The target is a clan AA aspartic protease from Archaeoglobales: MKFFPLVEFPCLGIKVENAFTGKRYPESGEVVAIIDTGYEGFLMLPEDIFTQLEFSKLSMSERTLLMPDGRILKTKGTYGFVIVNDYRVDGFIETSEIGEVILGLEFLSNFRITFDFCLKRLEIDTC

The starting binder is a nanobody, numbered sequentially along its chain: QVQLQESGGGLVQAGGSLRLSCAASGSTSGIILMGWYRQAPGKQRELLASITFRGNPIYADSVKDRFTISRDNAKNTVYLQINSLKPEDTAVYYCNSKNTWLVENEESYWGQGTQVTVSS

The two are predicted to dock like this:
């Protein structure tokens, strides 16, 4: 069981790893990812971070996502790793015109997650 | 310790196909990623494809359309199907495994390689 700070909205410090080359973002520390249950995918990255990780050099797949507002969003991506507290979780990492780092339902489904707004903490545990 | 044994290489005419196999033995429960590399004479070893423990494939852009990676977890075996072979595919093909869930304790193992030779 791991505890993380919970501020105005759910977020999590992560690293992203290209499983093909071992390239990581950020090279030190973590990047803040928004936890968004309205995003059905695993990890959405801004295009500049996606390119910096060299995912754009890999063979990519397209996805079509239905956003909560009814918008259709087209993405491209490939599989890689999200690193949470030194543990790797593999999933589909994609990019689009959205300029934020977002963790979705495909990521969350790997864990038992508790949002405790009273204690201002996020609990992550394995299933 | 993990041992990797490649097989399935050989001499093939251009336009043909091969299926390479990499069987893992030993302490295999920690394998998170297996991949195929190749090295032609005078060139650097290049990564072609990898597959995660959960079966998620990853390809170099240059090889996706002709190469397919797959795995059989029950046999701890990863396969590389190579179609429409070209003389430029001539190389030694190596299997690699990454054998830890923890980033800090990463271990990597290599097979001895299998030769693929494509004739015109």
């Amino acid at each position: 069981m791991k505890f993380f700070p919970l501020v105005e909205f759910p977020c999590l410090g992560i690293k992203v790893e290209n499983a093909f080359t071992g390239k990581r973002y950020p090279e030190s520390g973590e990047v803040v990812a928004i936890i968004d249950t309205g995003y059905e995918g695993f990890l959405m990255l801004p295009e500049d971070i996606f390119t910096q990780l060299e995912f754009s050099k890999l063979s990519m797949s397209e996805r079509t996502l239905l956003m909560p507002d009814g918008r259709i969003l087209k993405t491209k991506g490939t599989y890689g790793f999200v690193i949470v507290n030194d543990y790797r979780v593999d999933g589909f990492i994609e990019t689009s015109e959205i300029g934020e780092v977002i963790l979705g339902l495909e990521f969350l489904s790997n864990f038992r997650i508790t949002f405790d707004f009273c204690l201002k903490r996020l609990e992550i545990d394995t299933c | 310790q993990v041992q990797l044994q490649e097989s399935g290489g050989g001499l093939v005419q251009a336009g043909g196909s091969l299926r390479l196999s990499c069987a893992a033995s030993g302490s295999t429960s920690g394998i998170i990623l297996m991949g195929w590399y190749r090295q032609a004479p005078g060139k650097q070893r290049e990564l072609l494809a990898s597959i995660t423990f959960r079966g998620n494939p990853i390809y170099a852009d240059s090889v996706k359309d002709r190469f397919t990676i797959s795995r059989d977890n029950a046999k701890n075996t990863v396969y590389l199907q190579i179609n429409s072979l070209k003389p430029e595919d001539t190389a030694v093909y190596y299997c690699n495994s990454k054998n830890t869930w923890l980033v800090e304790n990463e271990e990597s193992y290599w097979g001895q390689g299998t030769q693929v030779t494509v004739s015109s």

All structures, and all judgments of whether an edit alters binding, are computed rather than measured.

## Candidate 1: positions 102 and 104

The binder's CDR3 loop receives glutamine in place of Leu102 and arginine in place of Glu104. The leucine rests against target Tyr87, while the glutamate lies near the similarly charged target Asp86. The variant is predicted to perform on par with the starting design, which remains the template, the best design so far.

Gln102 hydrogen-bonds to Tyr87, and Arg104 forms a salt bridge with Asp86. These pairings may only repay the cost of displacing water.

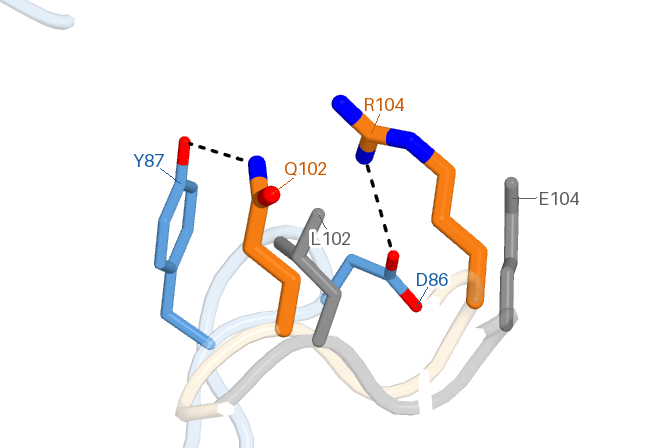
Glutamine in place of Leu102 and arginine in place of Glu104, with old side chains gray, new ones orange, and target Asp86 and Tyr87 blue. Only one of the repeated predictions is pictured each time, with dashes for its possible hydrogen bonds; only those that persist from model to model count as bonds in the text.

## Candidate 2: position 100

The edit is glutamine in place of Thr100, a CDR3 residue that only grazes target Arg88. Introducing it preserves the predicted affinity, and the template stands. The longer neutral side chain engages Arg88 just as faintly.

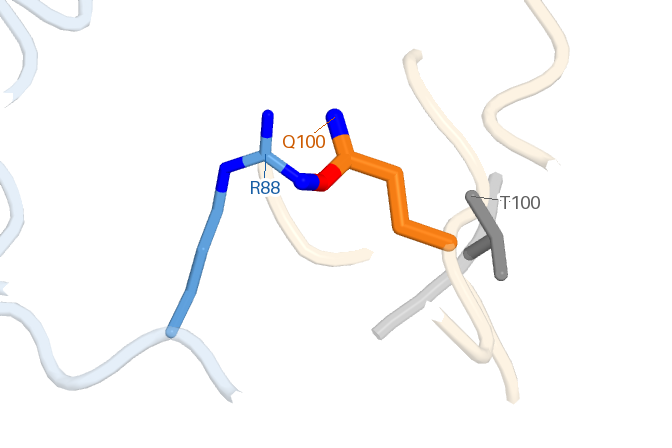
Glutamine in place of Thr100, with target Arg88.

## Candidate 3: position 100

The same marginal neighbor of target Arg88 changes again, with aspartate in place of Thr100. This renders the binder stickier in the prediction, and Asp100 enters the template.

The aspartate also scarcely reaches Arg88. A distant attraction between opposite charges is conceivable, but direct contacts do not explain the gain.

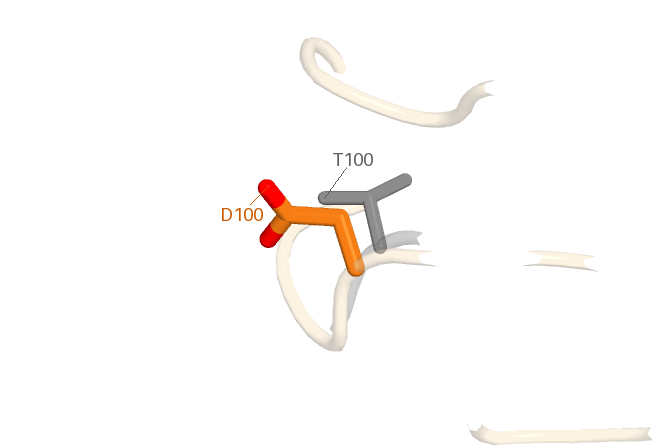
Aspartate in place of Thr100, with no target residue near enough to be drawn.

## Candidate 4: position 59

CDR2 takes leucine in place of Tyr59, whose backbone hydrogen-bonds to that of target Ser59. In the model, the binder appears no better or worse at binding, so the template keeps tyrosine. Leucine makes the same bond, which requires no side-chain atoms.

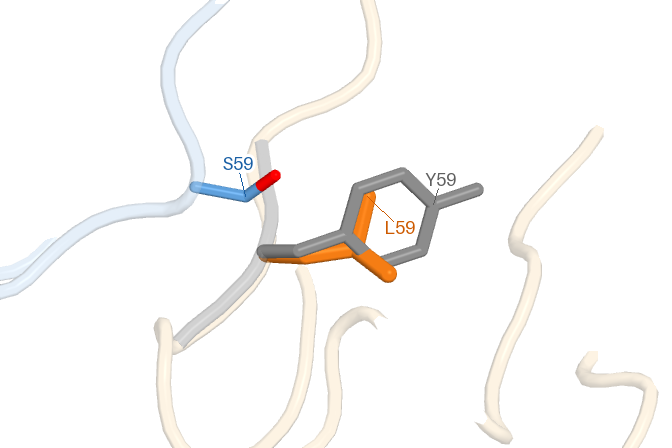
Leucine in place of binder Tyr59, with target Ser59.

## Candidate 5: positions 59 and 101

This candidate has threonine in place of Tyr59 and, in CDR3, arginine in place of Trp101. The old residues make main-chain hydrogen bonds with target Ser59 and Arg88, respectively. The resulting interface is predicted to bind better, and both edits are carried forward.

Thr59 keeps its backbone bond, while Arg101 lies against target Tyr87. Binder Ile32 and Leu33 now reach target Phe81, and Ile32 also meets target Asp90. In exchange, binder Arg54 and Asn56 lose hydrogen bonds to Asp90, and binder Pro57 leaves target Tyr79. Better burial of Phe81 may outweigh these losses, though neither edit can be credited alone.

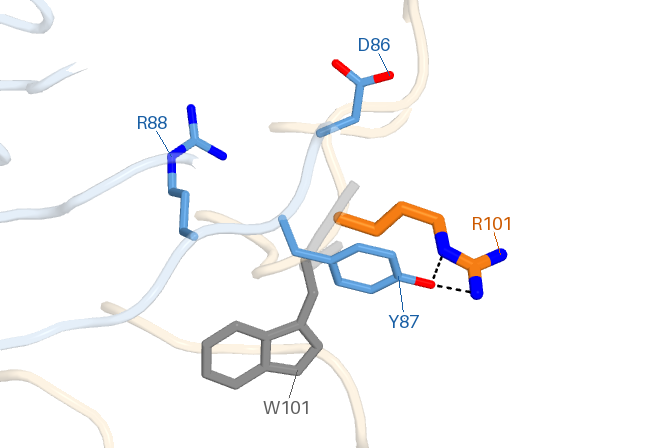
Arginine in place of Trp101, with target Asp86, Tyr87 and Arg88.

## Candidate 6: position 32

CDR1 receives phenylalanine in place of Ile32, which touches target Phe81, Arg88 and Asp90. Relative to the template, the edit makes a better predicted binder, and it is kept.

Phe32 contacts Phe81 and Arg88 but not Asp90. An aromatic ring plausibly suits a site formed by another ring and an arginine. Elsewhere in the binder, Thr52 reaches Phe81, and Asn56 and Pro57 recover their lost contacts. Binder Lys98 and Asn99 disengage from Arg88, which for the lysine may ease charge repulsion.

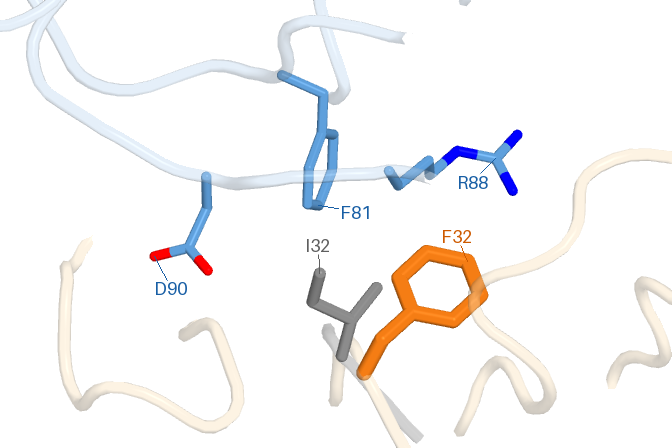
Phenylalanine in place of Ile32, with target Phe81, Arg88 and Asp90.

## Candidate 7: positions 53 and 102

The edits are serine in place of Phe53, a CDR2 residue without lasting target contact, and aspartate in place of Leu102, which leans on target Tyr87. The variant is predicted to outperform the template and succeeds it.

Ser53 likewise finds no stable partner, and Asp102 merely brushes target Asp86 and Tyr87. Binder Arg101 trades a hydrogen bond to Tyr87 for a salt bridge with target Asp90, while binder Val103 and Glu104 lose backbone hydrogen bonds to Asp86. The benefit may be indirect, arising from how the loops settle.

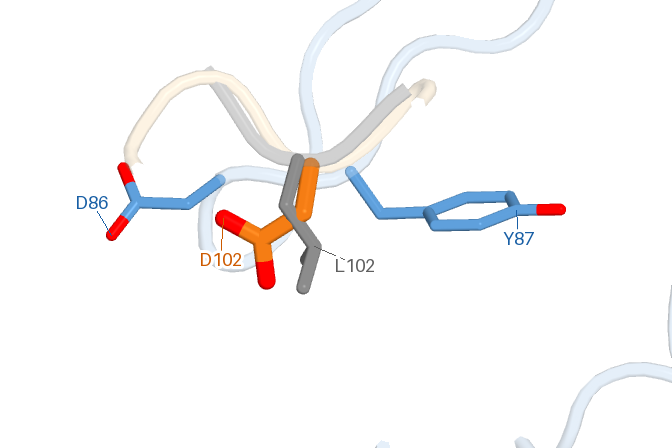
Aspartate in place of Leu102, with target Asp86 and Tyr87.

## Candidate 8: position 52

CDR2 takes valine in place of Thr52, which touches target Phe81 and Asp90 and hydrogen-bonds to the latter. Introducing valine lowers the computed affinity, so threonine stays.

Valine is similar in shape and touches both residues, but has no hydroxyl for the bond. Binder Asn56 shifts its hydrogen bond from Asp90 to target Tyr79, and binder Arg54 and Pro57 lose packing contacts. The likely cost is a carboxylate left covered but short of polar partners.

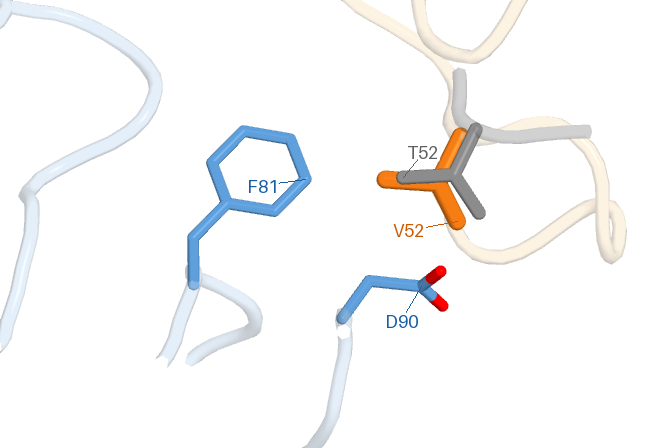
Valine in place of Thr52, with target Phe81 and Asp90.

## Candidate 9: position 102

Leucine returns in place of Asp102, which hardly meets target Asp86 and Tyr87. The modelled binder is no more or less sticky, and the template retains aspartate.

Leu102 again rests on Tyr87, and binder Val103 and Glu104 regain their backbone bonds to Asp86. Since this reversal has no evident cost, the gain in candidate 7 probably owes more to Ser53, although no contact of the serine explains it.

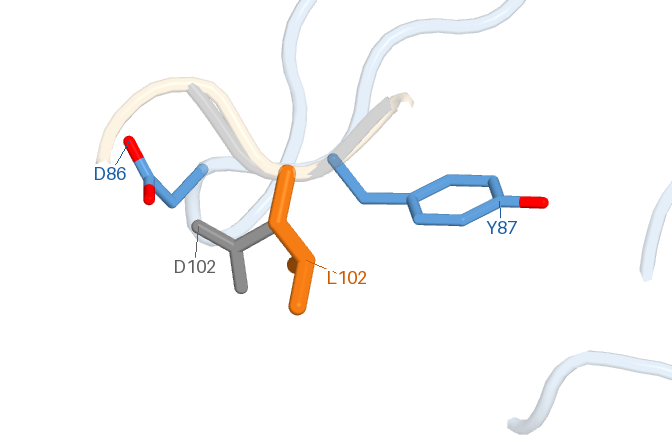
Leucine in place of Asp102, with target Asp86 and Tyr87.

## Candidate 10: position 54

The edit is glutamine in place of Arg54, a CDR2 residue that lies against target Asp90 and hydrogen-bonds to its backbone and to target Asn110. In the model, binding appears neither better nor worse, leaving the template unchanged.

Gln54 keeps the Asp90 contacts and adds a hydrogen bond there, but loses Asn110. One polar contact may substitute for another, or neither may matter much.

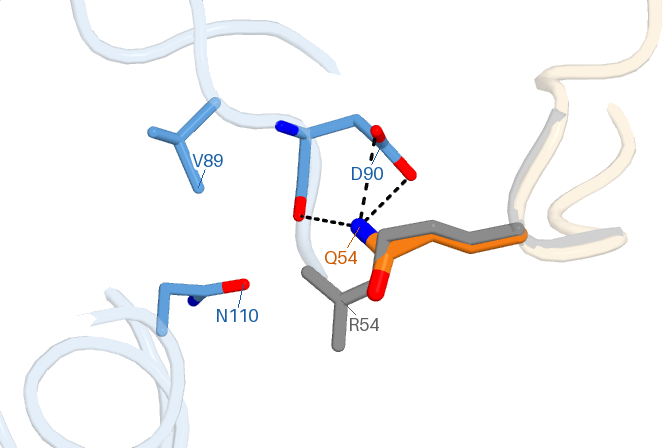
Glutamine in place of Arg54, with target Val89, Asp90 and Asn110.

## Candidate 11: positions 33 and 101

This candidate combines phenylalanine in place of Leu33 with lysine in place of Arg101. The CDR1 leucine touches target Phe81, while the arginine rests on target Tyr87, bonds to the backbone of target Arg88 and pairs with target Asp90. The interface is predicted to bind far worse, and neither edit is kept.

Phe33 touches Phe81 and target Ala19, Lys101 retains only the main-chain bond to Arg88, and binder Pro57 leaves target Tyr79. Lysine preserves charge but lacks arginine's flat, multiply bonding guanidinium group, which may explain the loss. Crowding by the larger Phe33 could also be responsible.

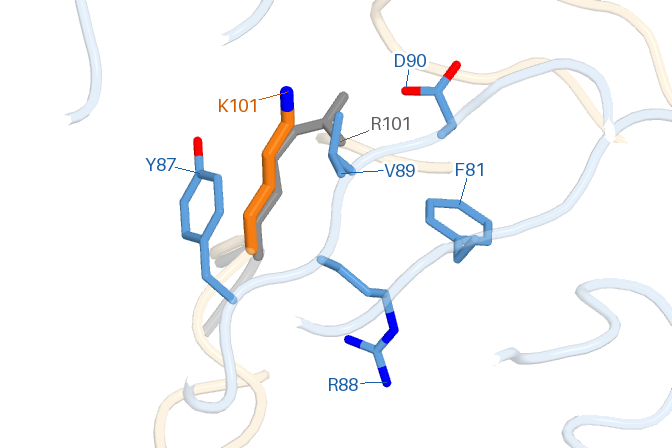
Lysine in place of Arg101, with target Phe81, Tyr87, Arg88 and Asp90.

## Candidate 12: positions 56 and 104

The binder receives tyrosine in place of Asn56 and arginine in place of Glu104. The CDR2 asparagine touches target Tyr79 and hydrogen-bonds to target Asp90, and the glutamate abuts target Asp86. Relative to the template, the edits make an equivalent predicted binder and are not adopted.

Tyr56 spreads over target Tyr79, Asp90 and Gly91, perhaps making up in packing for the lost hydrogen bond. Arg104 again forms a salt bridge with Asp86 without evident benefit.

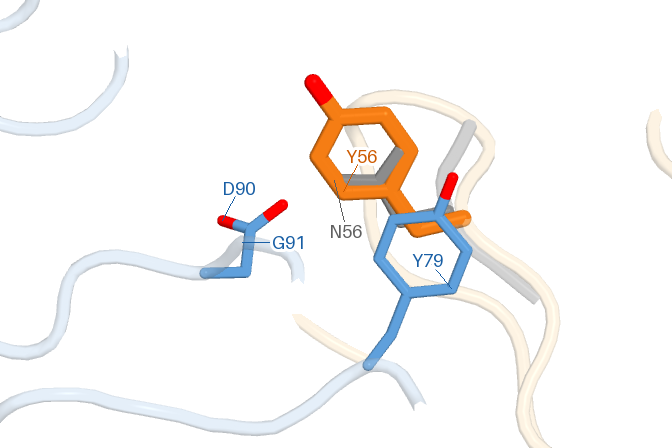
Tyrosine in place of Asn56, with target Tyr79, Asp90 and Gly91.

## Candidate 13: positions 32 and 59

The edits are leucine in place of Phe32, which sits against target Phe81 and Arg88, and asparagine in place of Thr59, the backbone partner of target Ser59. The variant is predicted to perform much worse than the template and is set aside.

Both new residues keep those partners, but binder Leu33 loses Phe81, even as binder Arg54 gains a salt bridge with target Asp90. Poorer packing without the aromatic ring would agree with candidate 6, although Asn59 may share the blame.

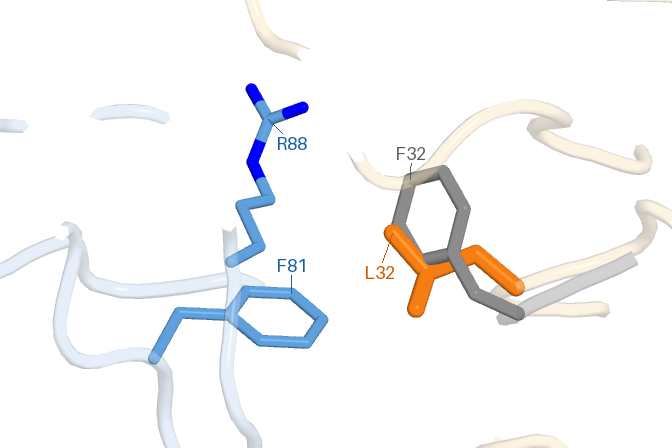
Leucine in place of Phe32, with target Phe81 and Arg88.

## Candidate 14: positions 54 and 100

Histidine in place of Arg54 accompanies phenylalanine in place of Asp100. The arginine bonds to target Asp90 and Asn110, whereas the aspartate only skims target Arg88. Introducing the pair maintains the expected affinity, and the template stands.

His54 hydrogen-bonds to Asp90 but not Asn110, Phe100 remains peripheral, and binder Arg101 gains contact with Arg88. A negative charge at position 100 thus seems dispensable here, unless the edits offset each other.

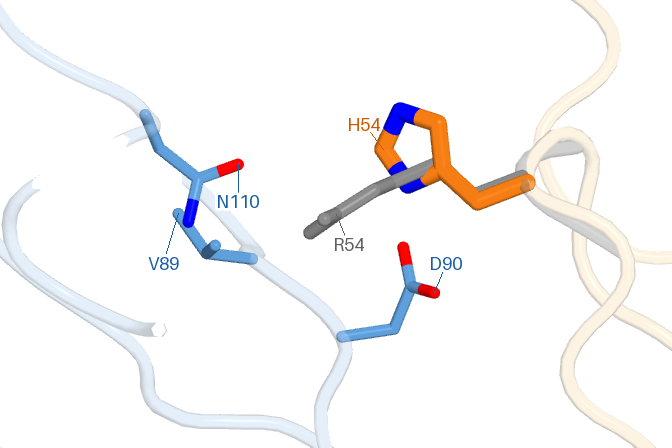
Histidine in place of Arg54, with target Val89, Asp90 and Asn110.

## Candidate 15: position 54

CDR2 takes leucine in place of Arg54, the hydrogen-bond partner of target Asp90 and Asn110. The edit leaves the binder about as sticky in the prediction, and arginine stays.

Leu54 still lies against Asp90 but makes neither bond, suggesting that hydrogen bonds from this position contribute little.

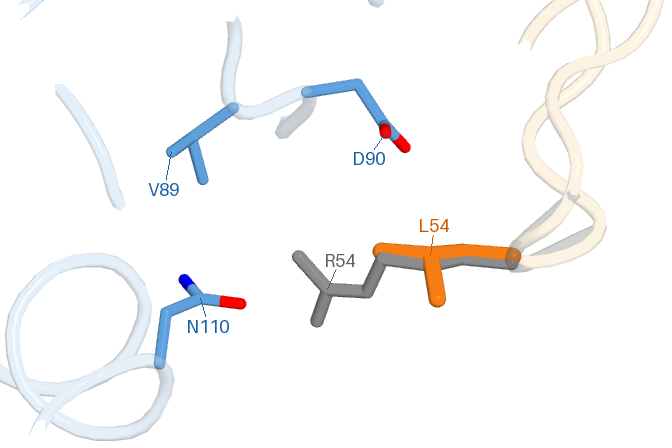
Leucine in place of Arg54, with target Val89, Asp90 and Asn110.

## What the target asks of a binder

The best design overall is candidate 7, which carries Phe32, Ser53, Thr59, Asp100, Arg101 and Asp102. It is predicted to bind far better than the starting nanobody, through a confidently modelled interface.

Its sequence is: QVQLQESGGGLVQAGGSLRLSCAASGSTSGIFLMGWYRQAPGKQRELLASITSRGNPITADSVKDRFTISRDNAKNTVYLQINSLKPEDTAVYYCNSKNDRDVENEESYWGQGTQVTVSS

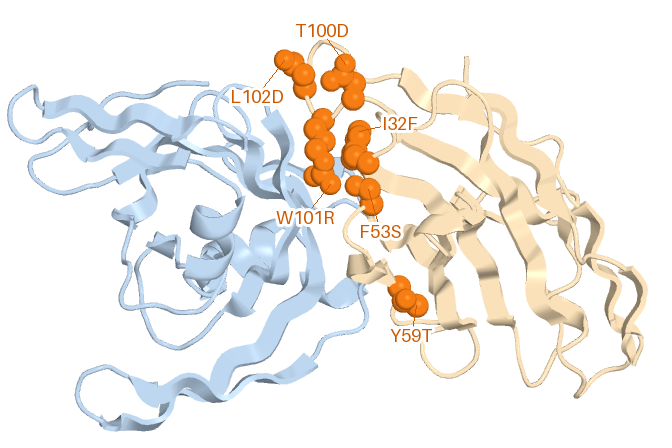
The final complex, with the target pale blue, the binder pale orange, and side chains that differ from the start as orange spheres.

The predictions favor a binder that covers the target's strands from Tyr79 to Asp90. On the binder, they favor aromatic Phe32 against target Phe81 and Arg88, with Leu33 alongside, and a small hydroxyl-bearing residue at 52 to bond with target Asp90. Arginine at 101, spanning target Tyr87, Arg88 and Asp90, and threonine at 59 also appear favorable, though their support comes from paired edits. Ser53 and Asp100 seem to help without substantial contact.

Several unedited binder residues complete the modelled interface, their importance untested. Leu47 and Ala60 cover target Phe20, Ile58 meets target Leu58 and Tyr79, Val103 rests on target Ile83, and Glu106 pairs with target Arg88.

Binder positions 54 and 102 tolerate varied chemistry, and a salt bridge from 104 to target Asp86 brings no evident reward. The predictions disfavor removing the hydroxyl at 52, and they strongly disfavor leucine at 32 combined with asparagine at 59, or phenylalanine at 33 combined with lysine at 101. Around target Phe81 and Asp90, preserving a side chain's general shape, charge or hydrophobicity is no assurance of preserving predicted binding.